Student: This site poses a mixed chemical problem. It offers an exposed strand edge whose backbone still wants hydrogen-bonding partners, a small greasy patch beside it, and charges of both signs scattered around the rim. How does one small protein satisfy all three? The target is a lipoyl-binding domain-containing protein from Thermodesulfobacteriota, and the binder is a minibinder of 94 residues.
Target sequence: MITLIQVPRHAAGLMNRVPKKIRRIILIEWLKKDGEPVDDGEPVVVLNTVKASIEMVSEASGHTFHLLKVGDRVVVGDILGVVADNRAEFLEYKKHNLNNLV
Starting binder sequence: ERIARAIVRFMYDINARTPSDRSPRRYDDGEEIYRRTFRDGDIRYTLRLLRDRDRDRDRRWTLIIDEGYVSRPRPRQRWIFQGVSDRNARRLRQ

The two are predicted to dock like this:
């Protein structure tokens, strides 16, 4: 199963506005290597905004695969990577979504 | 609903700065002096305020906000504000 690692919405479900300062979001660090196993609840990636660091956790168990790299600027909704059962499943995801082919 | 909006508004007003080129380090090794859990519908917010140990000018604070589903034991994401001023720290405790 593919689980997305996606730039989070500010204040889940209650805020319809994204402050201008938070729109400058940078992928600062992957805490899991490309292909590395991950458990549900483990931190996987860190994003920096102007004011805060955001440490995101995996919502599934599997293997972490990267779509974006350290240093990339991102916006709300961008898919940073996925948690997948294996590399074959990840490659199938990439094939169908095309915009993430290297 | 009202609690989540207040938390977000406070986050927006904090005078904190994150270096653009590095992950936070040693952000949780200070003395925790405030911890409060709030619930807004299905979302749980846990706020932790820690006194920074290595400051010699002005006292500075680290604010950690964990956001997660009430139904799950672990948060979805952790927001880390470093260099929080005494003024902002006092507001949080009010």
């Amino acid at each position: 199963m593919i689980t997305l690692i996606q730039v989070p919405r500010h204040a889940a479900g209650l805020m319809n506005r994204v402050p201008k300062k938070i729109r400058r979001i940078i992928l600062i660090e992957w805490l899991k290597k490309d292909g590395e196993p991950v458990d549900d609840g483990e931190p996987v990636v860190v994003l920096n905004t102007v004011k805060a660091s955001i440490e995101m956790v995996s919502e599934a168990s599997g293997h972490t695969f990267h779509l974006l790299k350290v240093g990339d600027r991102v916006v709300v909704g961008d898919i940073l990577g996925v948690v997948a059962d294996n590399r074959a499943e990840f490659l199938e995801y990439k094939k169908h979504n095309l915009n993430n082919l290297v | 609903e009202r609690i989540a909006r207040a938390i977000v508004r406070f986050m927006y007003d904090i005078n904190a700065r994150t270096p653009s080129d590095r992950s936070p380090r040693r952000y949780d090794d200070g003395e925790e002096i405030y911890r409060r859990t709030f619930r807004d519908g299905d979302i749980r917010y846990t706020l932790r305020l820690l006194r920074d140990r290595d400051r010699d000018r002005d006292r500075r604070w680290t604010l950690i906000i964990d956001e997660g589903y009430v139904s799950r034991p672990r948060p979805r994401q952790r927001w880390i504000f470093q260099g929080v001023s005494d003024r902002n720290a006092r507001r949080l405790r009010q």

Tutor: Start with how the incumbent sits. Binder strand 4 runs along the target's edge, with the backbones of Arg76, Arg78 and Ile80 pairing with target Val57, Glu55 and Ser53. A binder loop around Thr18 to Pro24 follows target Asn48 to Ser53, and helix 1 lies nearby. Every structure and every verdict on binding here comes from computational prediction, not from an experiment.

Student: Then trial 1. Binder Ala16, in the loop after helix 1, only grazes target Val50 and Lys51. I wonder if you could help me understand the effect of p.Ala16Asn on how well the binder recognises the target.

Tutor: Predicted recognition looks essentially the same, so the incumbent stays. Asn16 does gain a side-chain hydrogen bond to the backbone of target Lys51. Perhaps that bond merely replaces one with water, which would bring little net benefit.

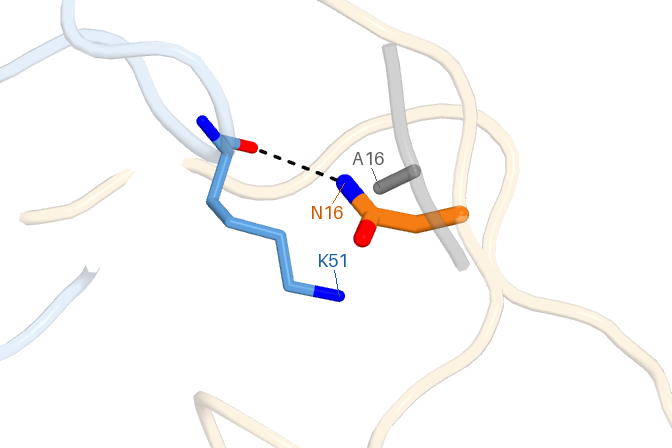
Close-up of p.Ala16Asn, with the old side chain gray, the new one orange and target Lys51 blue. The close-ups each come from a single predicted structure, whose polar contacts are dashed; the description keeps to bonds found in a majority of the models.

Student: Trial 2 puts a big aromatic at the same spot, where alanine made only that light contact. Real talk, is p.Ala16Tyr bad news for binding?

Tutor: No, it's neutral news in the predictions, and the incumbent stays. Tyr16 itself touches target Val50 and Lys51 as lightly as alanine did. Elsewhere, helix 1 gains packing: binder Ile7 on target Leu14, and binder Ala4 and Val8 on target Arg17. Against that, the backbone hydrogen bond from binder Tyr12 to target Lys51 disappears. The gains and the loss may cancel.

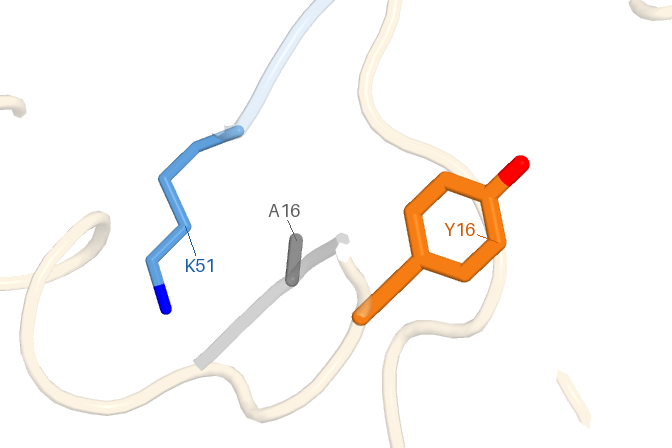
Close-up of p.Ala16Tyr with target Lys51.

Student: Trial 3 moves to strand 4, where binder Trp79 packs against target Ile54. With respect to the target, does the p.Trp79Arg variant of the binder bind more tightly than the incumbent?

Tutor: No, predicted binding is essentially unchanged, and tryptophan stays. Arg79 rests on target Ala52 and Ile54. An arginine has a long hydrocarbon stretch before its charge, which could plausibly stand in for some of the lost aromatic surface.

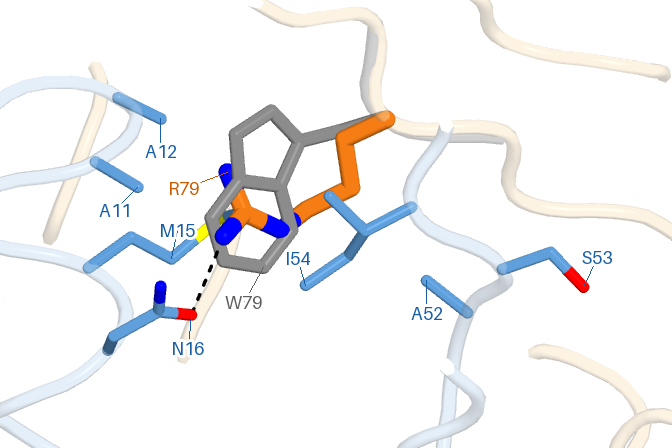
Close-up of p.Trp79Arg with target Ala11, Ala12, Met15, Asn16, Ala52, Ser53 and Ile54.

Student: Trial 4 tries a purely greasy side chain in place of that same Trp79 and its packing on target Ile54. Should p.Trp79Ile be considered a gain-of-binding variant?

Tutor: No, binding is predicted to be neutral, so the incumbent stands. Ile79 packs on target Leu14 instead, while the salt bridge between binder Arg76 and target Glu59 is lost. The patch seems to accept a smaller hydrophobic group, though without a visible benefit.

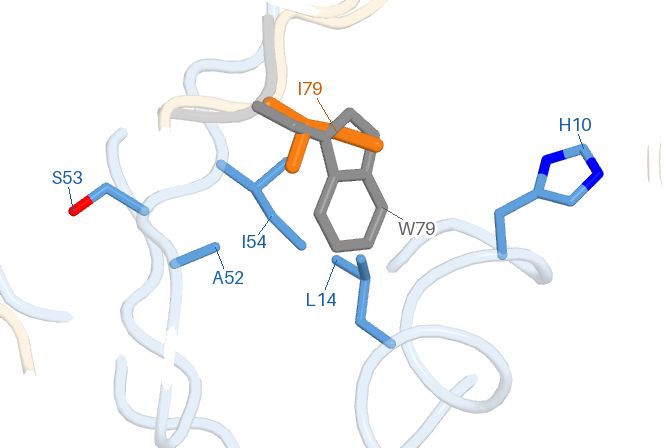
Close-up of p.Trp79Ile with target His10, Leu14, Ala52, Ser53 and Ile54.

Student: Trial 5 is in the binder's loop, where Ser23 hydrogen-bonds to target Glu29. Would you expect p.Ser23Pro to loosen this binder's hold on the target?

Tutor: No, the predicted hold is unchanged, and serine stays. Proline can't make that side-chain hydrogen bond, but it packs against target Glu29, so contact with the residue survives in another form. That may be why the change costs nothing noticeable.

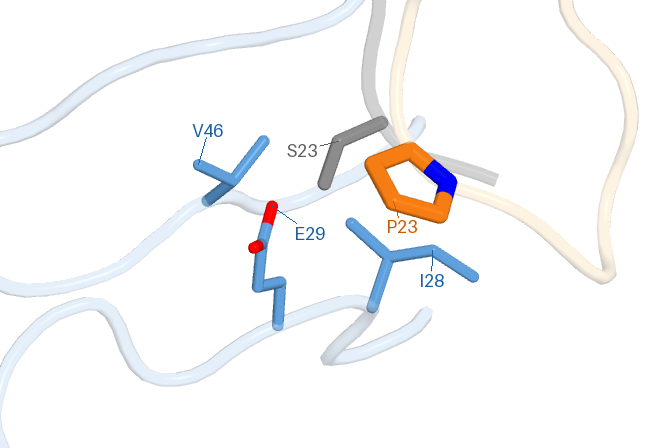
Close-up of p.Ser23Pro with target Ile28, Glu29 and Val46.

Student: Trial 6 returns to strand 4. Binder Ile80 pairs with target Ser53, backbone to backbone. How's binding affected by p.Ile80Phe?

Tutor: Negatively, in the predictions, so isoleucine stays. The pairing with target Ser53 survives, and there is even new packing, of binder Pro24 on target Val46 and binder Phe81 on target Leu14. The contacts therefore don't explain the loss. The larger aromatic ring may simply be harder to accommodate here, but that is a guess.

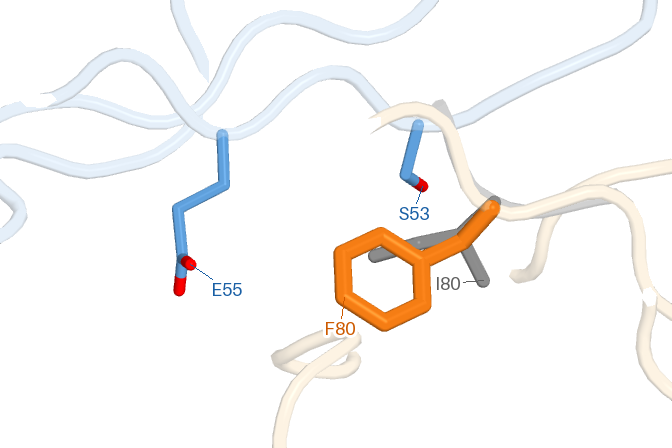
Close-up of p.Ile80Phe with target Ser53 and Glu55.

Student: In trial 7 the residue is binder Arg22, in the loop, whose backbone hydrogen-bonds to target Asn48. I wonder if you could help me understand the effect of p.Arg22Tyr on how well the binder recognises the target.

Tutor: Recognition is predicted to be about the same, and the incumbent remains. That backbone bond to target Asn48 is gone, and Tyr22 only brushes target Ile28. Binder Thr18 now packs on target Val50, which may offset the loss.

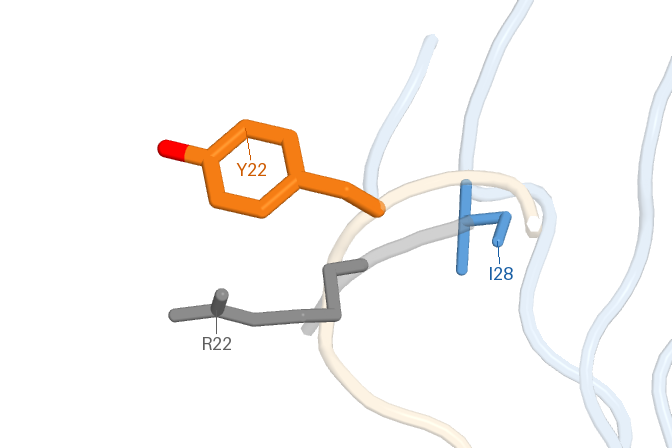
Close-up of p.Arg22Tyr with target Ile28.

Student: Trial 8 is a subtle one. Binder Asp13, at the end of helix 1, lies near target Lys51 without a firm contact. Real talk, is p.Asp13Glu bad news for binding?

Tutor: No, the predictions call it neutral, and aspartate stays. Glu13 keeps the same loose proximity to target Lys51. The negative charge is preserved and the side chain is only slightly longer, so a small effect is reasonable.

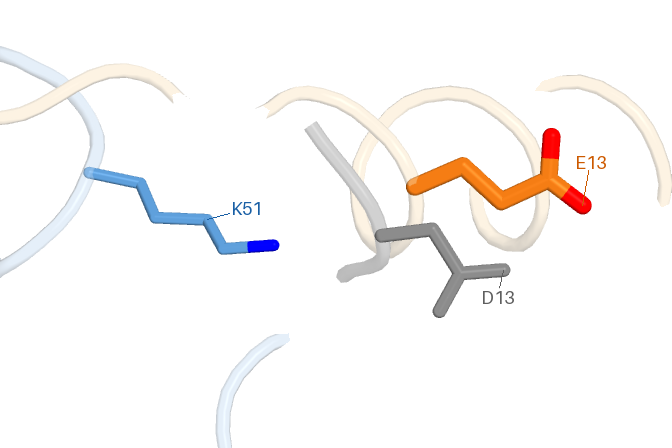
Close-up of p.Asp13Glu with target Lys51.

Student: Trial 9 is next door on helix 1. Binder Tyr12 packs on target Pro19, and its backbone hydrogen-bonds to target Lys51. With respect to the target, does the p.Tyr12Ala variant of the binder bind more tightly than the incumbent?

Tutor: Yes, it is predicted to bind more tightly, and it becomes the new incumbent. Ala12 keeps both contacts. Further along the helix, binder Ile7 now packs on target Leu14, and binder Val8 on target Arg17 and Val18. A smaller side chain at 12 may let the helix settle closer. Be careful, though: similar helix packing appeared with p.Ala16Tyr without any predicted gain, so those contacts can't be the whole story.

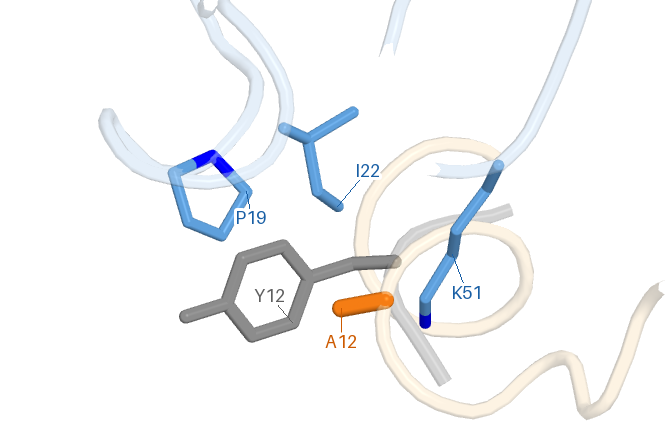
Close-up of p.Tyr12Ala with target Pro19, Ile22 and Lys51.

Student: With Ala12 carried forward, trial 10 revisits binder Ser23, which now hydrogen-bonds to target Glu29 and packs on target Val46. Should p.Ser23Asn be considered a gain-of-binding variant?

Tutor: No, it is predicted to lose binding, and by a large margin, so serine stays. Asn23 makes no lasting contact with the target. Binder Ile7 also comes away from target Leu14, and binder Pro19 from target Asn48. Proline at 23 still leaned on target Glu29 and was neutral, although in the earlier background. Losing that foothold may be what hurts.

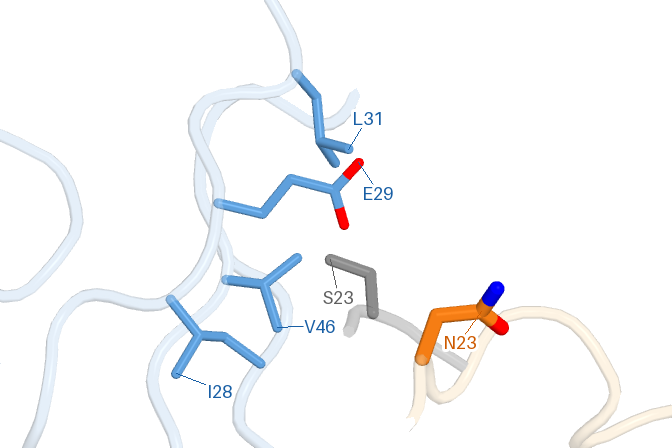
Close-up of p.Ser23Asn with target Ile28, Glu29, Leu31 and Val46.

Student: Trial 11 changes binder Thr18, a loop residue whose side chain hydrogen-bonds to the backbone of target Val50. Would you expect p.Thr18Pro to loosen this binder's hold on the target?

Tutor: No, the hold is predicted to be unchanged, and threonine stays. Pro18 has no side-chain hydrogen bond to offer and only skims target Val50. Meanwhile helix 1 regroups: binder Val8 leaves target Arg17 for His10 and Gly13, and binder Ala12 replaces Ile7 on target Leu14. That new packing may compensate for the lost polar contact.

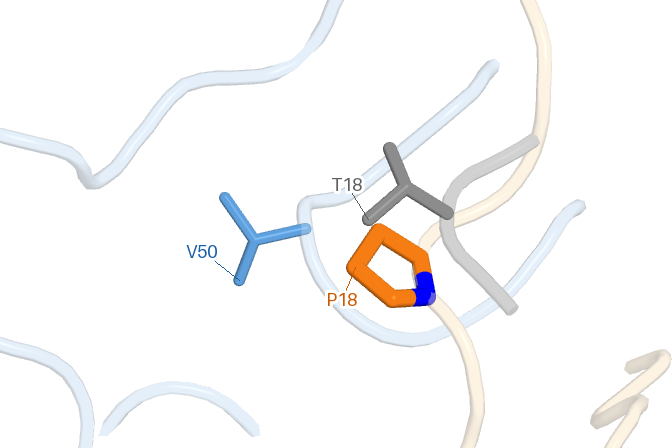
Close-up of p.Thr18Pro with target Val50.

Student: Trial 12 goes back to binder Trp79, which in this incumbent packs on target Leu14, Met15 and Ile54. How's binding affected by p.Trp79Tyr?

Tutor: Positively, according to the predictions, and this becomes the incumbent. Tyr79 packs on target His10, Leu14 and Ile54. The whole pose shifts too, with binder Val8 now on target His10 and Gly13, and binder Asp13 against target Arg17. Tyrosine keeps an aromatic ring in less bulk and adds a polar group, which may suit a patch where a histidine sits beside greasy residues. With so much moving, the ring alone can't claim the gain.

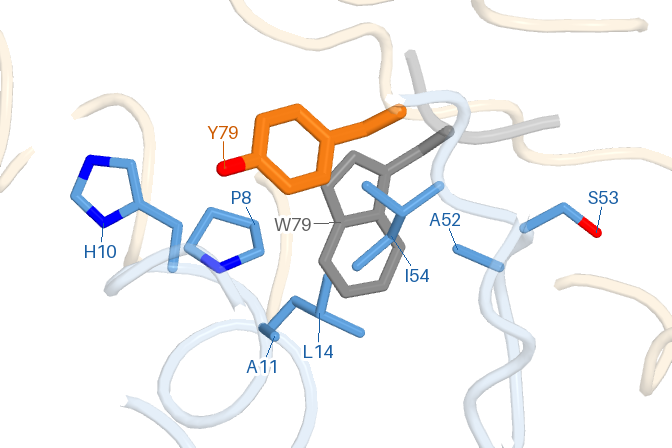
Close-up of p.Trp79Tyr with target Pro8, His10, Ala11, Leu14, Ala52, Ser53 and Ile54.

Student: So Ala12 and Tyr79 are both in place. Trial 13 concerns binder Arg5, early in helix 1, which has no lasting contact with the target. I wonder if you could help me understand the effect of p.Arg5Asp on how well the binder recognises the target.

Tutor: Recognition is predicted to improve, and Asp5 is carried forward. The contacts don't explain it, because Asp5 doesn't settle on the target either. One possibility is charge at a distance: target Arg17 is positive and lies toward this helix, so a negative residue could suit it better than another arginine.

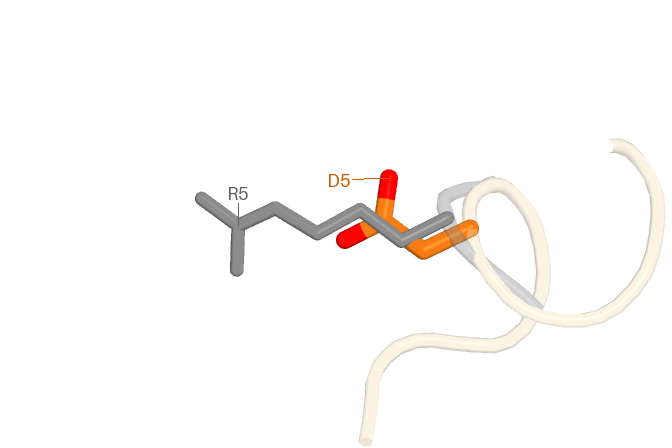
Close-up of p.Arg5Asp, with no target residue close enough to be drawn.

Student: Trial 14 removes a charge. Binder Arg72, in a loop, forms a salt bridge with target Asp40. Real talk, is p.Arg72Leu bad news for binding?

Tutor: No, it's neutral news by prediction, and the incumbent stays. Leu72 finds no stable partner and the salt bridge is gone, yet little changes. Pulling two charged groups out of water has a cost, which may cancel much of what such a bridge earns.

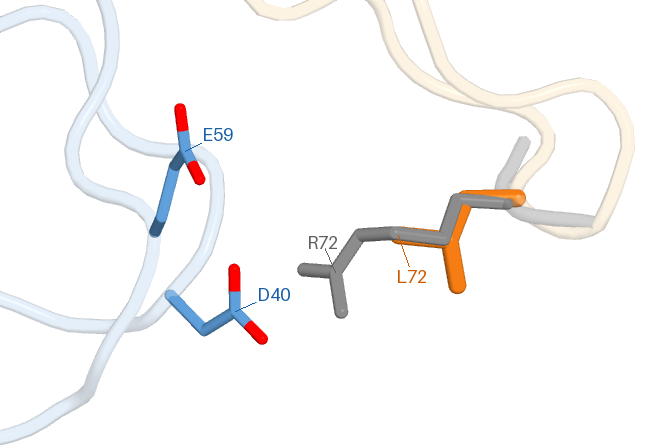
Close-up of p.Arg72Leu with target Asp40 and Glu59.

Student: In trial 15, binder Ser20, in the loop, lightly touches target Arg24, Ile26 and Ile28. With respect to the target, does the p.Ser20Gln variant of the binder bind more tightly than the incumbent?

Tutor: No, predicted binding is essentially unchanged, so serine stays. That's instructive, because Gln20 gains plenty: hydrogen bonds to target Arg24 and to the backbones of Thr49 and Val50, packing on Val50, and a bond from its own backbone to Asn48. But binder Thr18 loses its hydrogen bonds to target Arg24, and binder Arg17 its packing on target Val50. The loop may be trading contacts more than adding them.

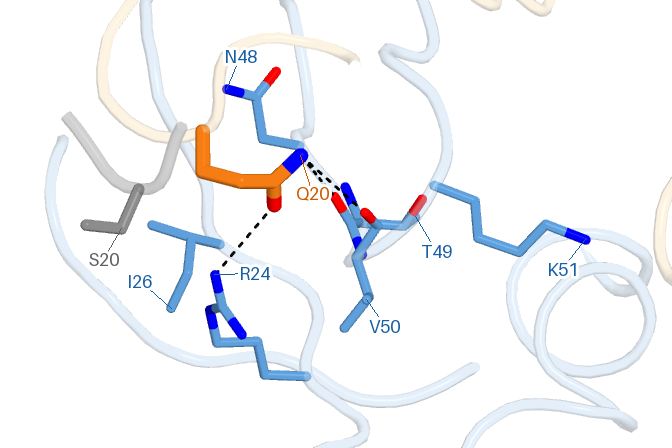
Close-up of p.Ser20Gln with target Arg24, Ile26, Asn48, Thr49, Val50 and Lys51.

Student: Trial 16 reverses a charge. Binder Arg74, in a loop, packs on target Gly41. Should p.Arg74Glu be considered a gain-of-binding variant?

Tutor: No, binding is predicted to be neutral, and arginine stays. Glu74 still packs on target Gly41 but brings its negative charge near target Asp40, and the backbone bond from binder Met11 to target Lys51 is lost. Those contacts would suggest some harm, so they don't explain the flat result.

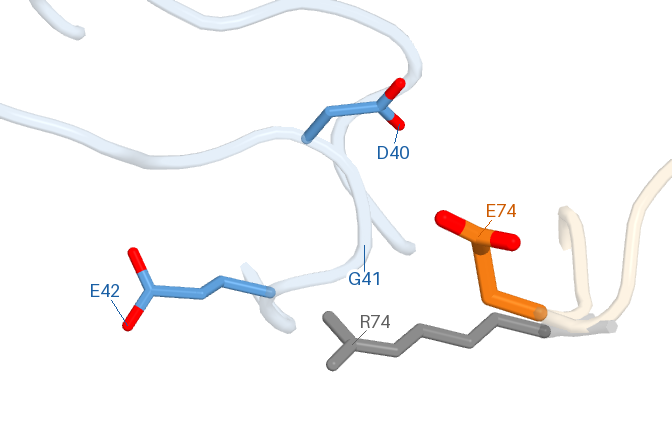
Close-up of p.Arg74Glu with target Asp40, Gly41 and Glu42.

Student: Which design comes out on top, then?

Tutor: The one carrying p.Tyr12Ala, p.Trp79Tyr and p.Arg5Asp together. It is predicted to be far better than the starting design, with a confidently modelled interface.
Final binder sequence: ERIADAIVRFMADINARTPSDRSPRRYDDGEEIYRRTFRDGDIRYTLRLLRDRDRDRDRRWTLIIDEGYVSRPRPRQRYIFQGVSDRNARRLRQ

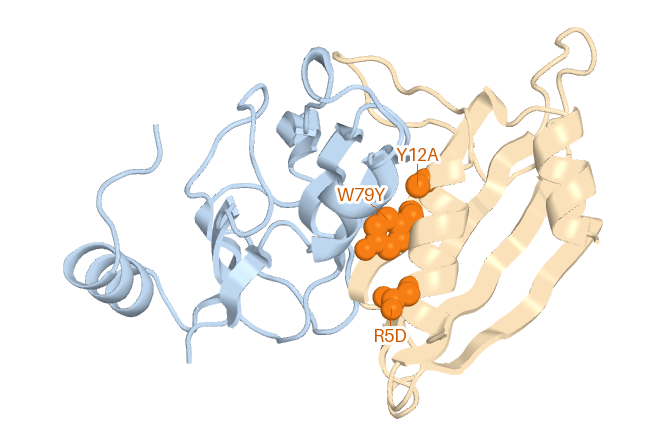
The whole final complex, with the target pale blue, the binder pale orange and the side chains that differ from the start as orange spheres.

Student: What does this target want from a binder?

Tutor: First, a strand to complete its edge. In the final model, the backbones of binder 76, 78 and 80 pair with target Val57, Glu55 and Ser53, while Thr18 pairs with Val50. At 80 the predictions favor isoleucine over phenylalanine, even though the pairing survives both.

Second, a well-fitted cover for the patch around target His10, Leu14 and Ile54. Tyrosine is favored at 79, with the caveat that the pose moved with it; arginine and isoleucine did no better than tryptophan in the original background. Small alanine is favored over tyrosine at 12, and Val8 and Met11 complete the helix's packing.

Third, sensible charge and polarity. An acid is favored over arginine at 5, for reasons the contacts leave open. At 23, keep serine's link to target Glu29 and avoid asparagine; proline looked tolerable.

The replacements tried at 13, 16, 18, 20, 22, 72 and 74 changed little. So don't count contacts and expect a gain: here, extra hydrogen bonds often came with no predicted benefit, and a lost salt bridge with no predicted penalty.